The target was the ribosome-associated translation inhibitor RaiA from a Candidatus Woesearchaeota archaeon.

Target sequence: MTDEVITLGGNIELSGFREVEKINNVVINKIVGNYARKFKDSCSNFEKLHLQLKHIGSENKQVELHAKVTDNGKVFASQVVDRNLYFALDAVLKKIKAEIDK

Starting minibinder sequence: NNREREEARIIITAGLDMQMKQEKNPDIEEAKAEVEAAAADESLSAAELKRAIVRIMRKLIRKNPGDKDLIHAIRLMLPLL

Predicted starting complex, target first:
């Protein structure tokens, strides 16, 4: 398990993404960036987004994503499991967005 | 510009590659080849390449109307362009 954190845009931290093939980075950055803009719009004070990726299951074919958003000191967290990394990214961030919008 | 063209190519091919890990489908392989051919055409602007990609993705959906995961992947990827 890698403990290294990749930082995007100053307040977005990605843990466990180092082993992901580099071609995925463009898509990851676009999905995450789009949600970060949505959080900036919805949150009183969007402080931080943290995503943690783990490969699990048979032959490490599934991904488990944990997401945490800090908005003005309040923490929103969610997790998903999916075989498709992009589906998992969209789903985990969508769940957090829904919680913020309540 | 050239960065925007390359991003469009990468986004779509990465999305199709992810689907090919989940299923073998010659239509997906063909669509990927069509995207690569369009990206190799230096006469296309970024906007023209994106429109070509949309047409290719629409064709892929028409050939696979019951493949819900593929349609989901395409609907997730196209707005990223």
């Amino acid at each position: 398990m890698t403990d290294e954190v990749i930082t995007l845009g100053g307040n977005i931290e990605l843990s466990g993404f180092r082993e992901v093939e580099k071609i995925n980075n463009v898509v990851i950055n676009k999905i995450v960036g789009n949600y970060a803009r949505k959080f900036k719009d919805s949150c009183s004070n969007f402080e931080k987004l943290h995503l943690q990726l783990k490969h699990i299951g048979s032959e490490n074919k599934q991904v488990e994503l944990h997401a945490k958003v800090t908005d003005n000191g309040k923490v929103f967290a969610s997790q998903v499991v999916d075989r498709n990394l992009y589906f998992a990214l969209d789903a985990v961030l969508k769940k957090i967005k829904a919680e913020i919008d309540k | 510009n050239n960065r925007e063209r390359e991003e469009a190519r990468i986004i779509i091919t990465a999305g199709l590659d992810m689907q090919m890990k989940q299923e073998k489908n010659p239509d997906i392989e063909e669509a990927k080849a069509e995207v690569e051919a369009a990206a190799a055409d230096e006469s296309l602007s970024a906007a023209e390449l994106k429109r070509a990609i949309v047409r290719i993705m629409r064709k892929l959906i028409r050939k696979n109307p019951g493949d819900k995961d593929l349609i989901h992947a395409i609907r997730l990827m196209l707005p990223l362009l």

All structures and binding outcomes described here came from computational predictions of the complex, not from measurements.

The first mutant combined A14L, H72Y and L80M, and was predicted to bind far worse than the starting design. Originally, binder Ala14 lay against target Ile23, His72 against target Phe87, and Leu80 against target Lys30 and Ile31. The mutant could not be placed reliably on the target, so its contacts were unknown, and the loss could not be assigned to any one replacement.

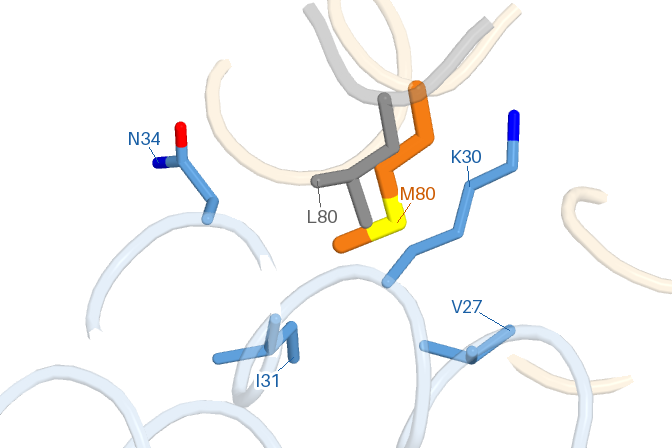
L80M beside target Val27, Lys30, Ile31 and Asn34, with the old side chain in gray, the new one in orange and target residues in blue. Only one of the repeated predictions is pictured each time, with dashes for its possible hydrogen bonds; the text follows the consensus of the predictions, so the two can differ.

With H72L alone, predicted affinity was lower than for the starting design, which remained the current lead. Both histidine and leucine touched target Phe87, so the contacts did not explain the difference. The flat histidine ring may suit this aromatic neighbor better than an aliphatic side chain does.

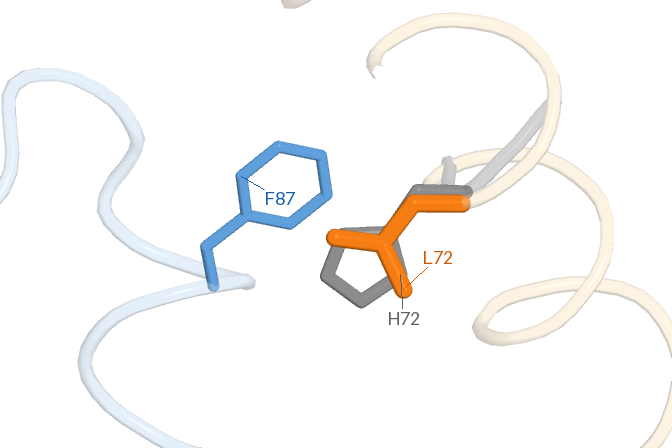
H72L next to target Phe87.

The replacement M18D was predicted to be strongly deleterious. Binder Met18, on helix 1, had rested against target Asn84 and Tyr86, whereas the aspartate mutant had no dependable binding mode. A short, charged side chain probably could not reproduce methionine's nonpolar contact with the tyrosine and would be costly to shield from water.

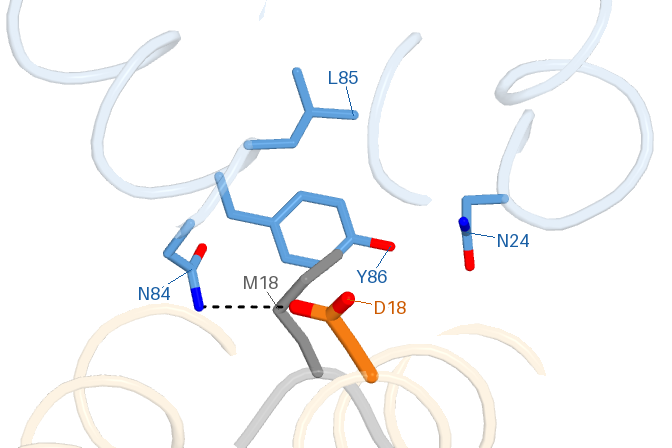
M18D with target Asn24, Asn84, Leu85 and Tyr86.

Together, K21Q, L76V and L80M had a large negative predicted effect. In the current lead, Lys21 only grazed target Glu21, but Leu76 met target Ile31, Phe87 and Asp90, and Leu80 met target Lys30 and Ile31. No trustworthy arrangement emerged for the mutant. Disturbing the two leucines of helix 4 was a plausible cause, although the replacements were not separated.

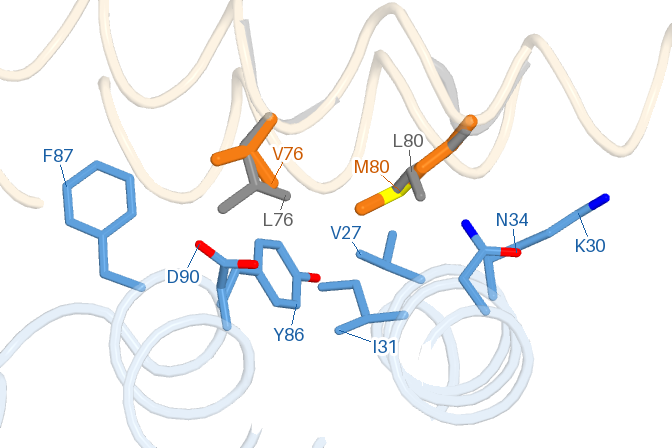
L80M and L76V, overlaid on the earlier design's pose, with target Val27, Lys30, Ile31, Asn34, Tyr86, Phe87 and Asp90.

The L80P mutant was predicted to bind much worse. The leucine had contacted target Lys30 and Ile31, and with proline the binder's placement became uncertain. Proline has less reach and lacks the backbone amide hydrogen used in helical bonding, so it may have both removed packing and distorted the end of helix 4.

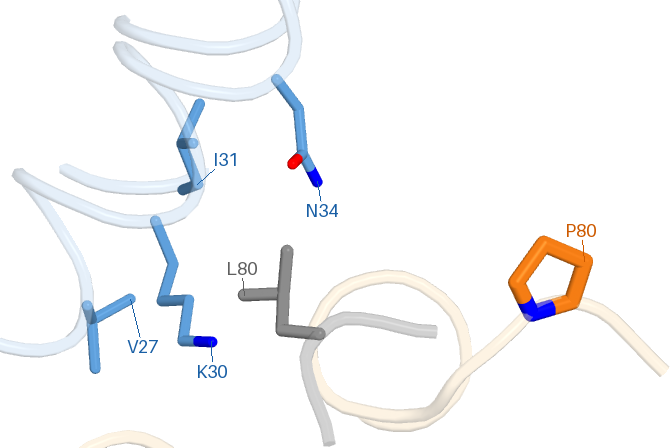
L80P, overlaid on the earlier design's pose, with target Val27, Lys30, Ile31 and Asn34.

At the same position, L80I gave far lower predicted affinity. Isoleucine retained the contact with target Lys30 but not with Ile31, and binder Gln22 lost its hydrogen bond to target Arg83. Because the two side chains are isomers, shape appeared to matter beyond hydrophobicity, perhaps because branching next to the backbone kept isoleucine from extending toward Ile31.

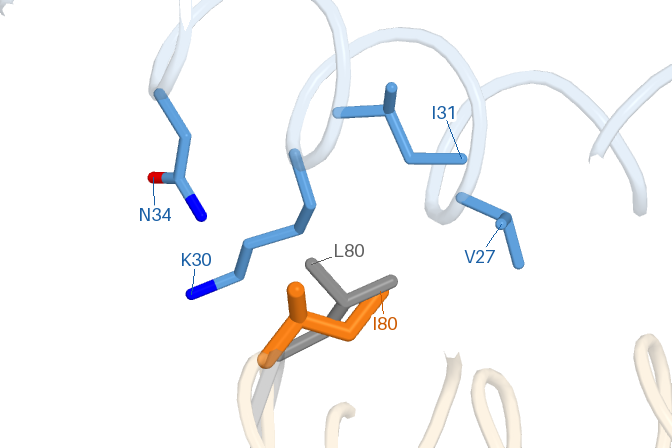
L80I among target Val27, Lys30, Ile31 and Asn34.

A73L was predicted to be beneficial, and this mutant became the current lead. Like alanine, the leucine on helix 4 sat against target Phe87. Elsewhere, binder Met77 gained a contact with target Tyr86, while Gln19 lost its hydrogen bond to target Asn84 and Leu76 no longer touched target Ile31. Fuller nonpolar coverage of the target's two adjacent aromatic residues probably outweighed those losses.

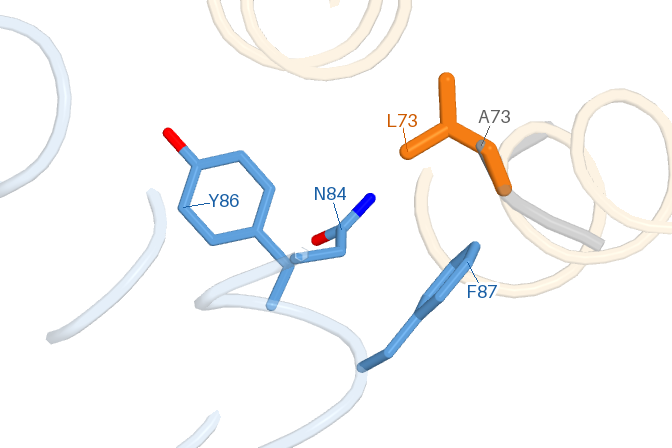
A73L near target Asn84, Tyr86 and Phe87.

Introducing I10V, H72L and L73Y into the new lead lowered predicted affinity sharply. Binder position 10 still touched target Val26 and position 72 still touched target Phe87, but Tyr73 lay against target Asn84 and Tyr86 instead of Phe87. Binder Glu7 also lost its packing against target Lys30, as did Asp69 against Phe87. Thinner coverage of Phe87 may have contributed, and H72L had already been unfavorable alone, but each replacement's share was unresolved.

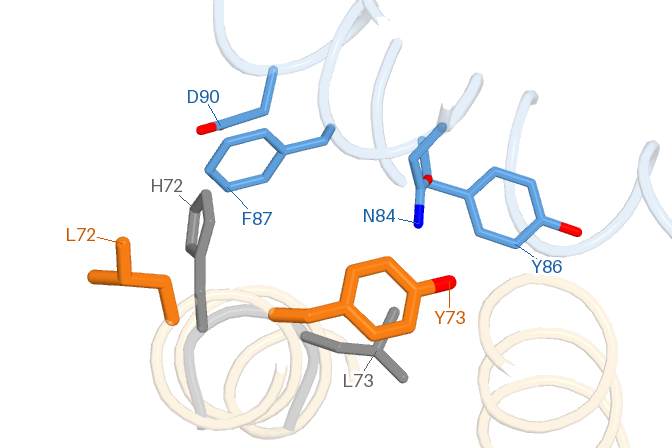
L73Y and H72L with target Asn84, Tyr86, Phe87 and Asp90.

For M18F, the predicted effect was strongly negative. Phenylalanine kept methionine's partners, target Asn84 and Tyr86, and binder Leu76 regained target Ile31. However, helix 1 lost the packing of Glu7 against target Lys30 and of Ile11 against target Val26, along with the hydrogen bond from Gln22 to the backbone of target Arg83. The rigid ring may have nudged the helix out of a fit that flexible methionine allowed.

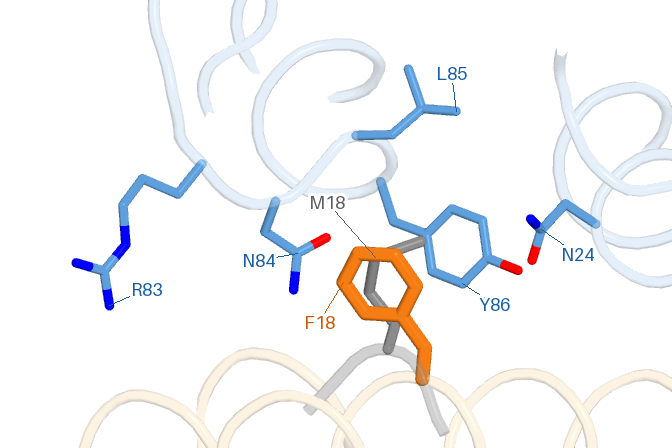
M18F with target Asn24, Arg83, Asn84, Leu85 and Tyr86.

A mutant carrying I10E, M18F and L73Y was predicted to bind far worse than the current lead. Each position kept its target partners: Val26 for Glu10, Asn84 and Tyr86 for Phe18, and Phe87 for Tyr73. The contacts gained and lost elsewhere matched those of M18F alone, suggesting that this replacement could account for the decline and leaving the effects of the other two uncertain.

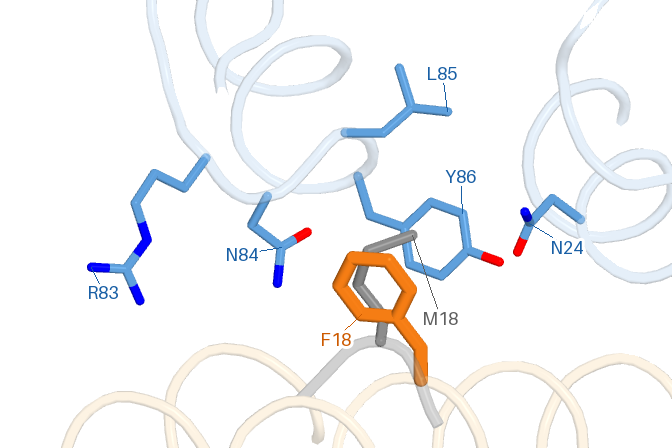
M18F in the triple mutant, with target Asn24, Arg83, Asn84, Leu85 and Tyr86.

N1S was predicted to be neutral, and the current lead was retained. Neither asparagine nor serine made a lasting target contact from the binder's N-terminal loop, consistent with a position outside the interface.

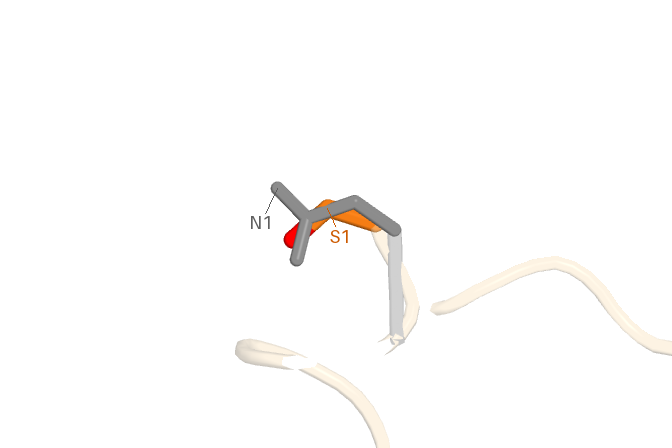
N1S, with no target residue near enough to be drawn.

The combination of D69A, L73F and L76F was predicted to be very harmful. Ala69 gave up the aspartate's contact with target Phe87. Phe73 added target Tyr86 to its Phe87 contact, and Phe76 added target Ile31 to Tyr86, Phe87 and Asp90. Meanwhile, binder Glu7 lost its packing against target Lys30, and Gln22 lost both its packing against target Arg83 and its hydrogen bond to that residue's backbone. Extra bulk on helix 4 may have come at the expense of helix 1, though no replacement was isolated.

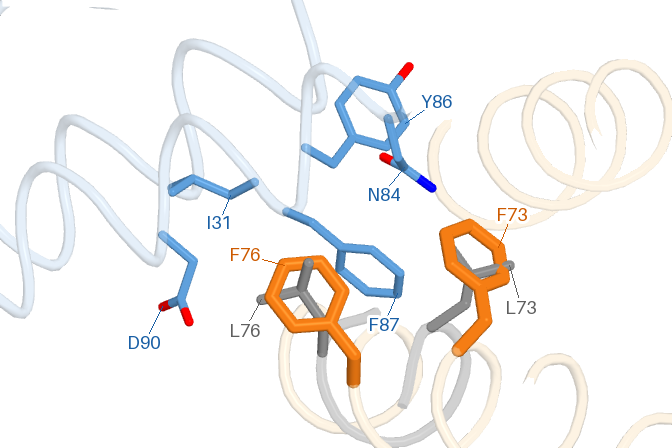
L76F and L73F beside target Ile31, Asn84, Tyr86, Phe87 and Asp90.

With I11Y, predicted affinity was much lower. Isoleucine had touched target Val26 and Lys30, and tyrosine reached Val27 as well, while binder Ile10 picked up target Ile23. However, binder Glu7 lost its salt bridge and packing with Lys30, and Gln22 lost its hydrogen bond to the backbone of target Arg83. The larger ring seemed to gain nonpolar contact by displacing more valuable polar interactions.

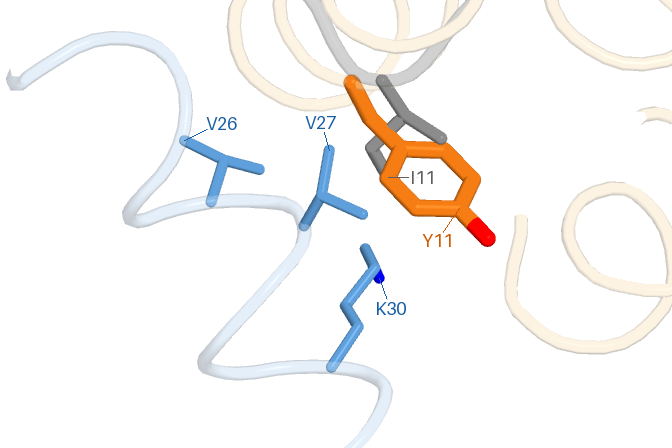
I11Y against target Val26, Val27 and Lys30.

The mutant bearing N1S, Q22F and D69E was predicted to bind better, and all three replacements were carried forward in the current lead. Gln22 had touched and hydrogen-bonded to target Arg83, whereas Phe22 lay against both Arg83 and Asn84 without those bonds. Glu69 preserved the contact with target Phe87 and added a salt bridge to Arg83, probably owing to its longer reach. Binder Leu76 also regained target Ile31. Since N1S had been neutral alone, the gain likely came from Q22F, D69E or both.

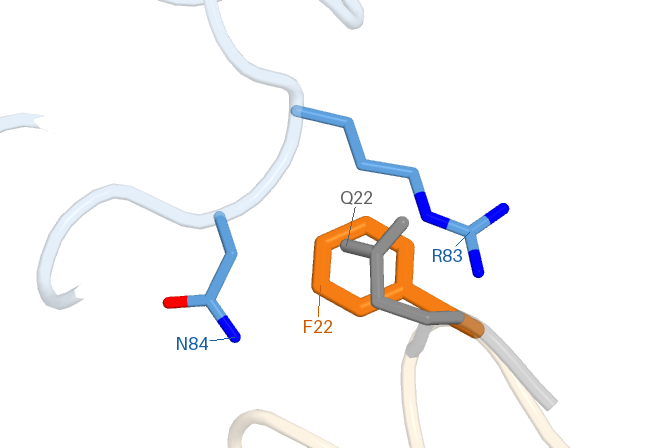
Q22F alongside target Arg83 and Asn84.

In this background, L76E was predicted to be highly deleterious. Leucine had spanned target Ile31, Phe87 and Asp90, and no reliable complex was obtained with glutamate. A carboxylate there would presumably be partly buried between hydrophobic side chains and repelled by Asp90.

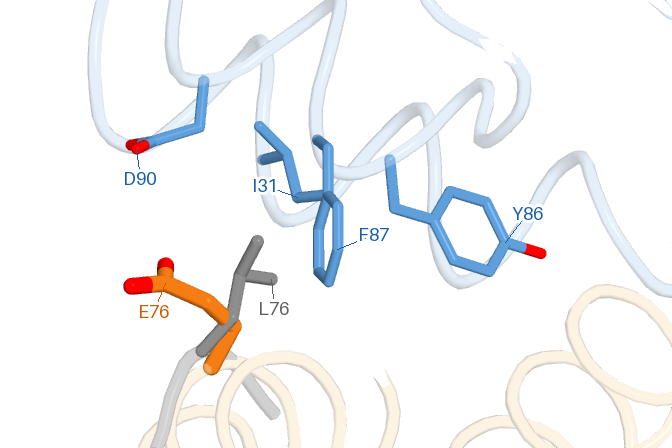
L76E with target Ile31, Tyr86, Phe87 and Asp90.

When D17P, E69D and L76D were combined, predicted affinity was far lower. The binder adopted a different pose, in which Pro17 touched target Lys30 although Asp17 had had no consistent partner. Position 69 lost its salt bridge to target Arg83 and its contact with Phe87, and Asp76 lay against target Val26 rather than Ile31, Phe87 and Asp90. A proline within helix 1, a shorter acid at 69 and a charge at 76 could each have undermined the earlier arrangement.

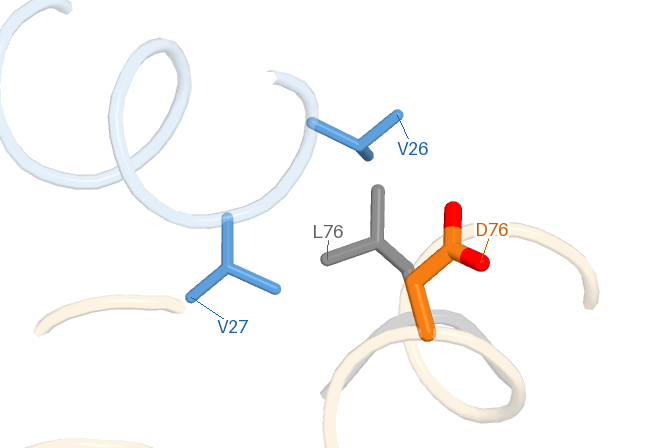
L76D with target Val26 and Val27, with the old binder overlaid on the new pose.

L80Y was predicted to bind about as well as the current lead and was not adopted. Tyrosine kept leucine's contacts with target Lys30 and Ile31 and added packing and a hydrogen bond with target Asn34, while binder Leu76 lost Ile31. These changes may have cancelled out. Unlike isoleucine, tyrosine still reached Ile31, supporting the inference that position 80 needed this contact.

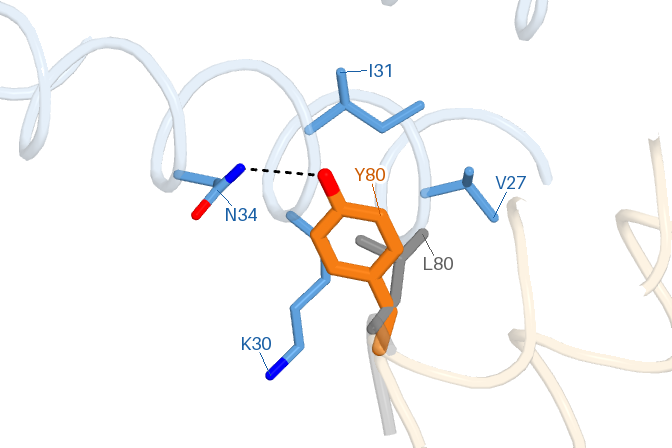
L80Y near target Val27, Lys30, Ile31 and Asn34.

The best design overall carried N1S, Q22F, D69E and A73L. It was predicted to bind far better than the starting design, and its interface was modelled with confidence.

Final sequence: SNREREEARIIITAGLDMQMKFEKNPDIEEAKAEVEAAAADESLSAAELKRAIVRIMRKLIRKNPGDKELIHLIRLMLPLL

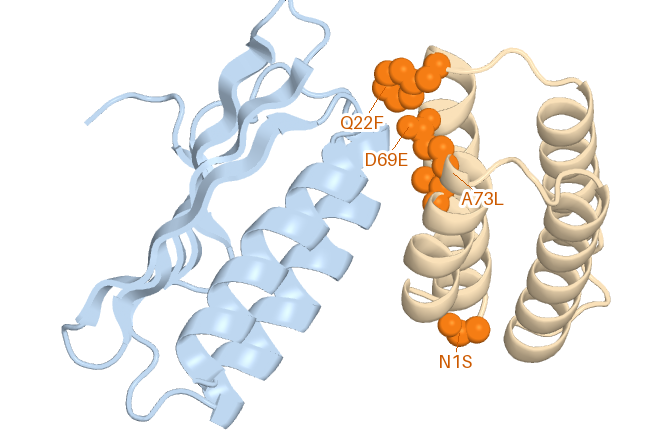
The whole final complex, with the target in pale blue, the binder in pale orange and side chains that differ from the start as orange spheres.

Overall, the predictions favored a largely nonpolar face on binder helices 1 and 4, flanked by salt bridges from Glu7 to target Lys30 and from Glu69 to target Arg83. On helix 4, they favored surrounding target Phe87 with histidine at 72 and leucines at 73 and 76, with Met77 covering target Val27 and Tyr86. Position 80 was best served by a side chain that reached target Ile31, either leucine or tyrosine. On helix 1, Ile10, Ile11 and Ala14 covered target Ile23, Val26 and Lys30, and flexible Met18 suited target Asn84 and Tyr86. Phenylalanine at 22, beside target Arg83, was favored in combination with Glu69.

The predictions disfavored acidic residues at binder positions 18 and 76, proline or isoleucine at 80, leucine at 72, and the aromatic replacements tried at 11 and 18. Aromatics at 73 and 76 also fared poorly, though they were tested only in combinations. Larger side chains were not favored when their added contacts came with a loss of packing between binder Glu7 and target Lys30.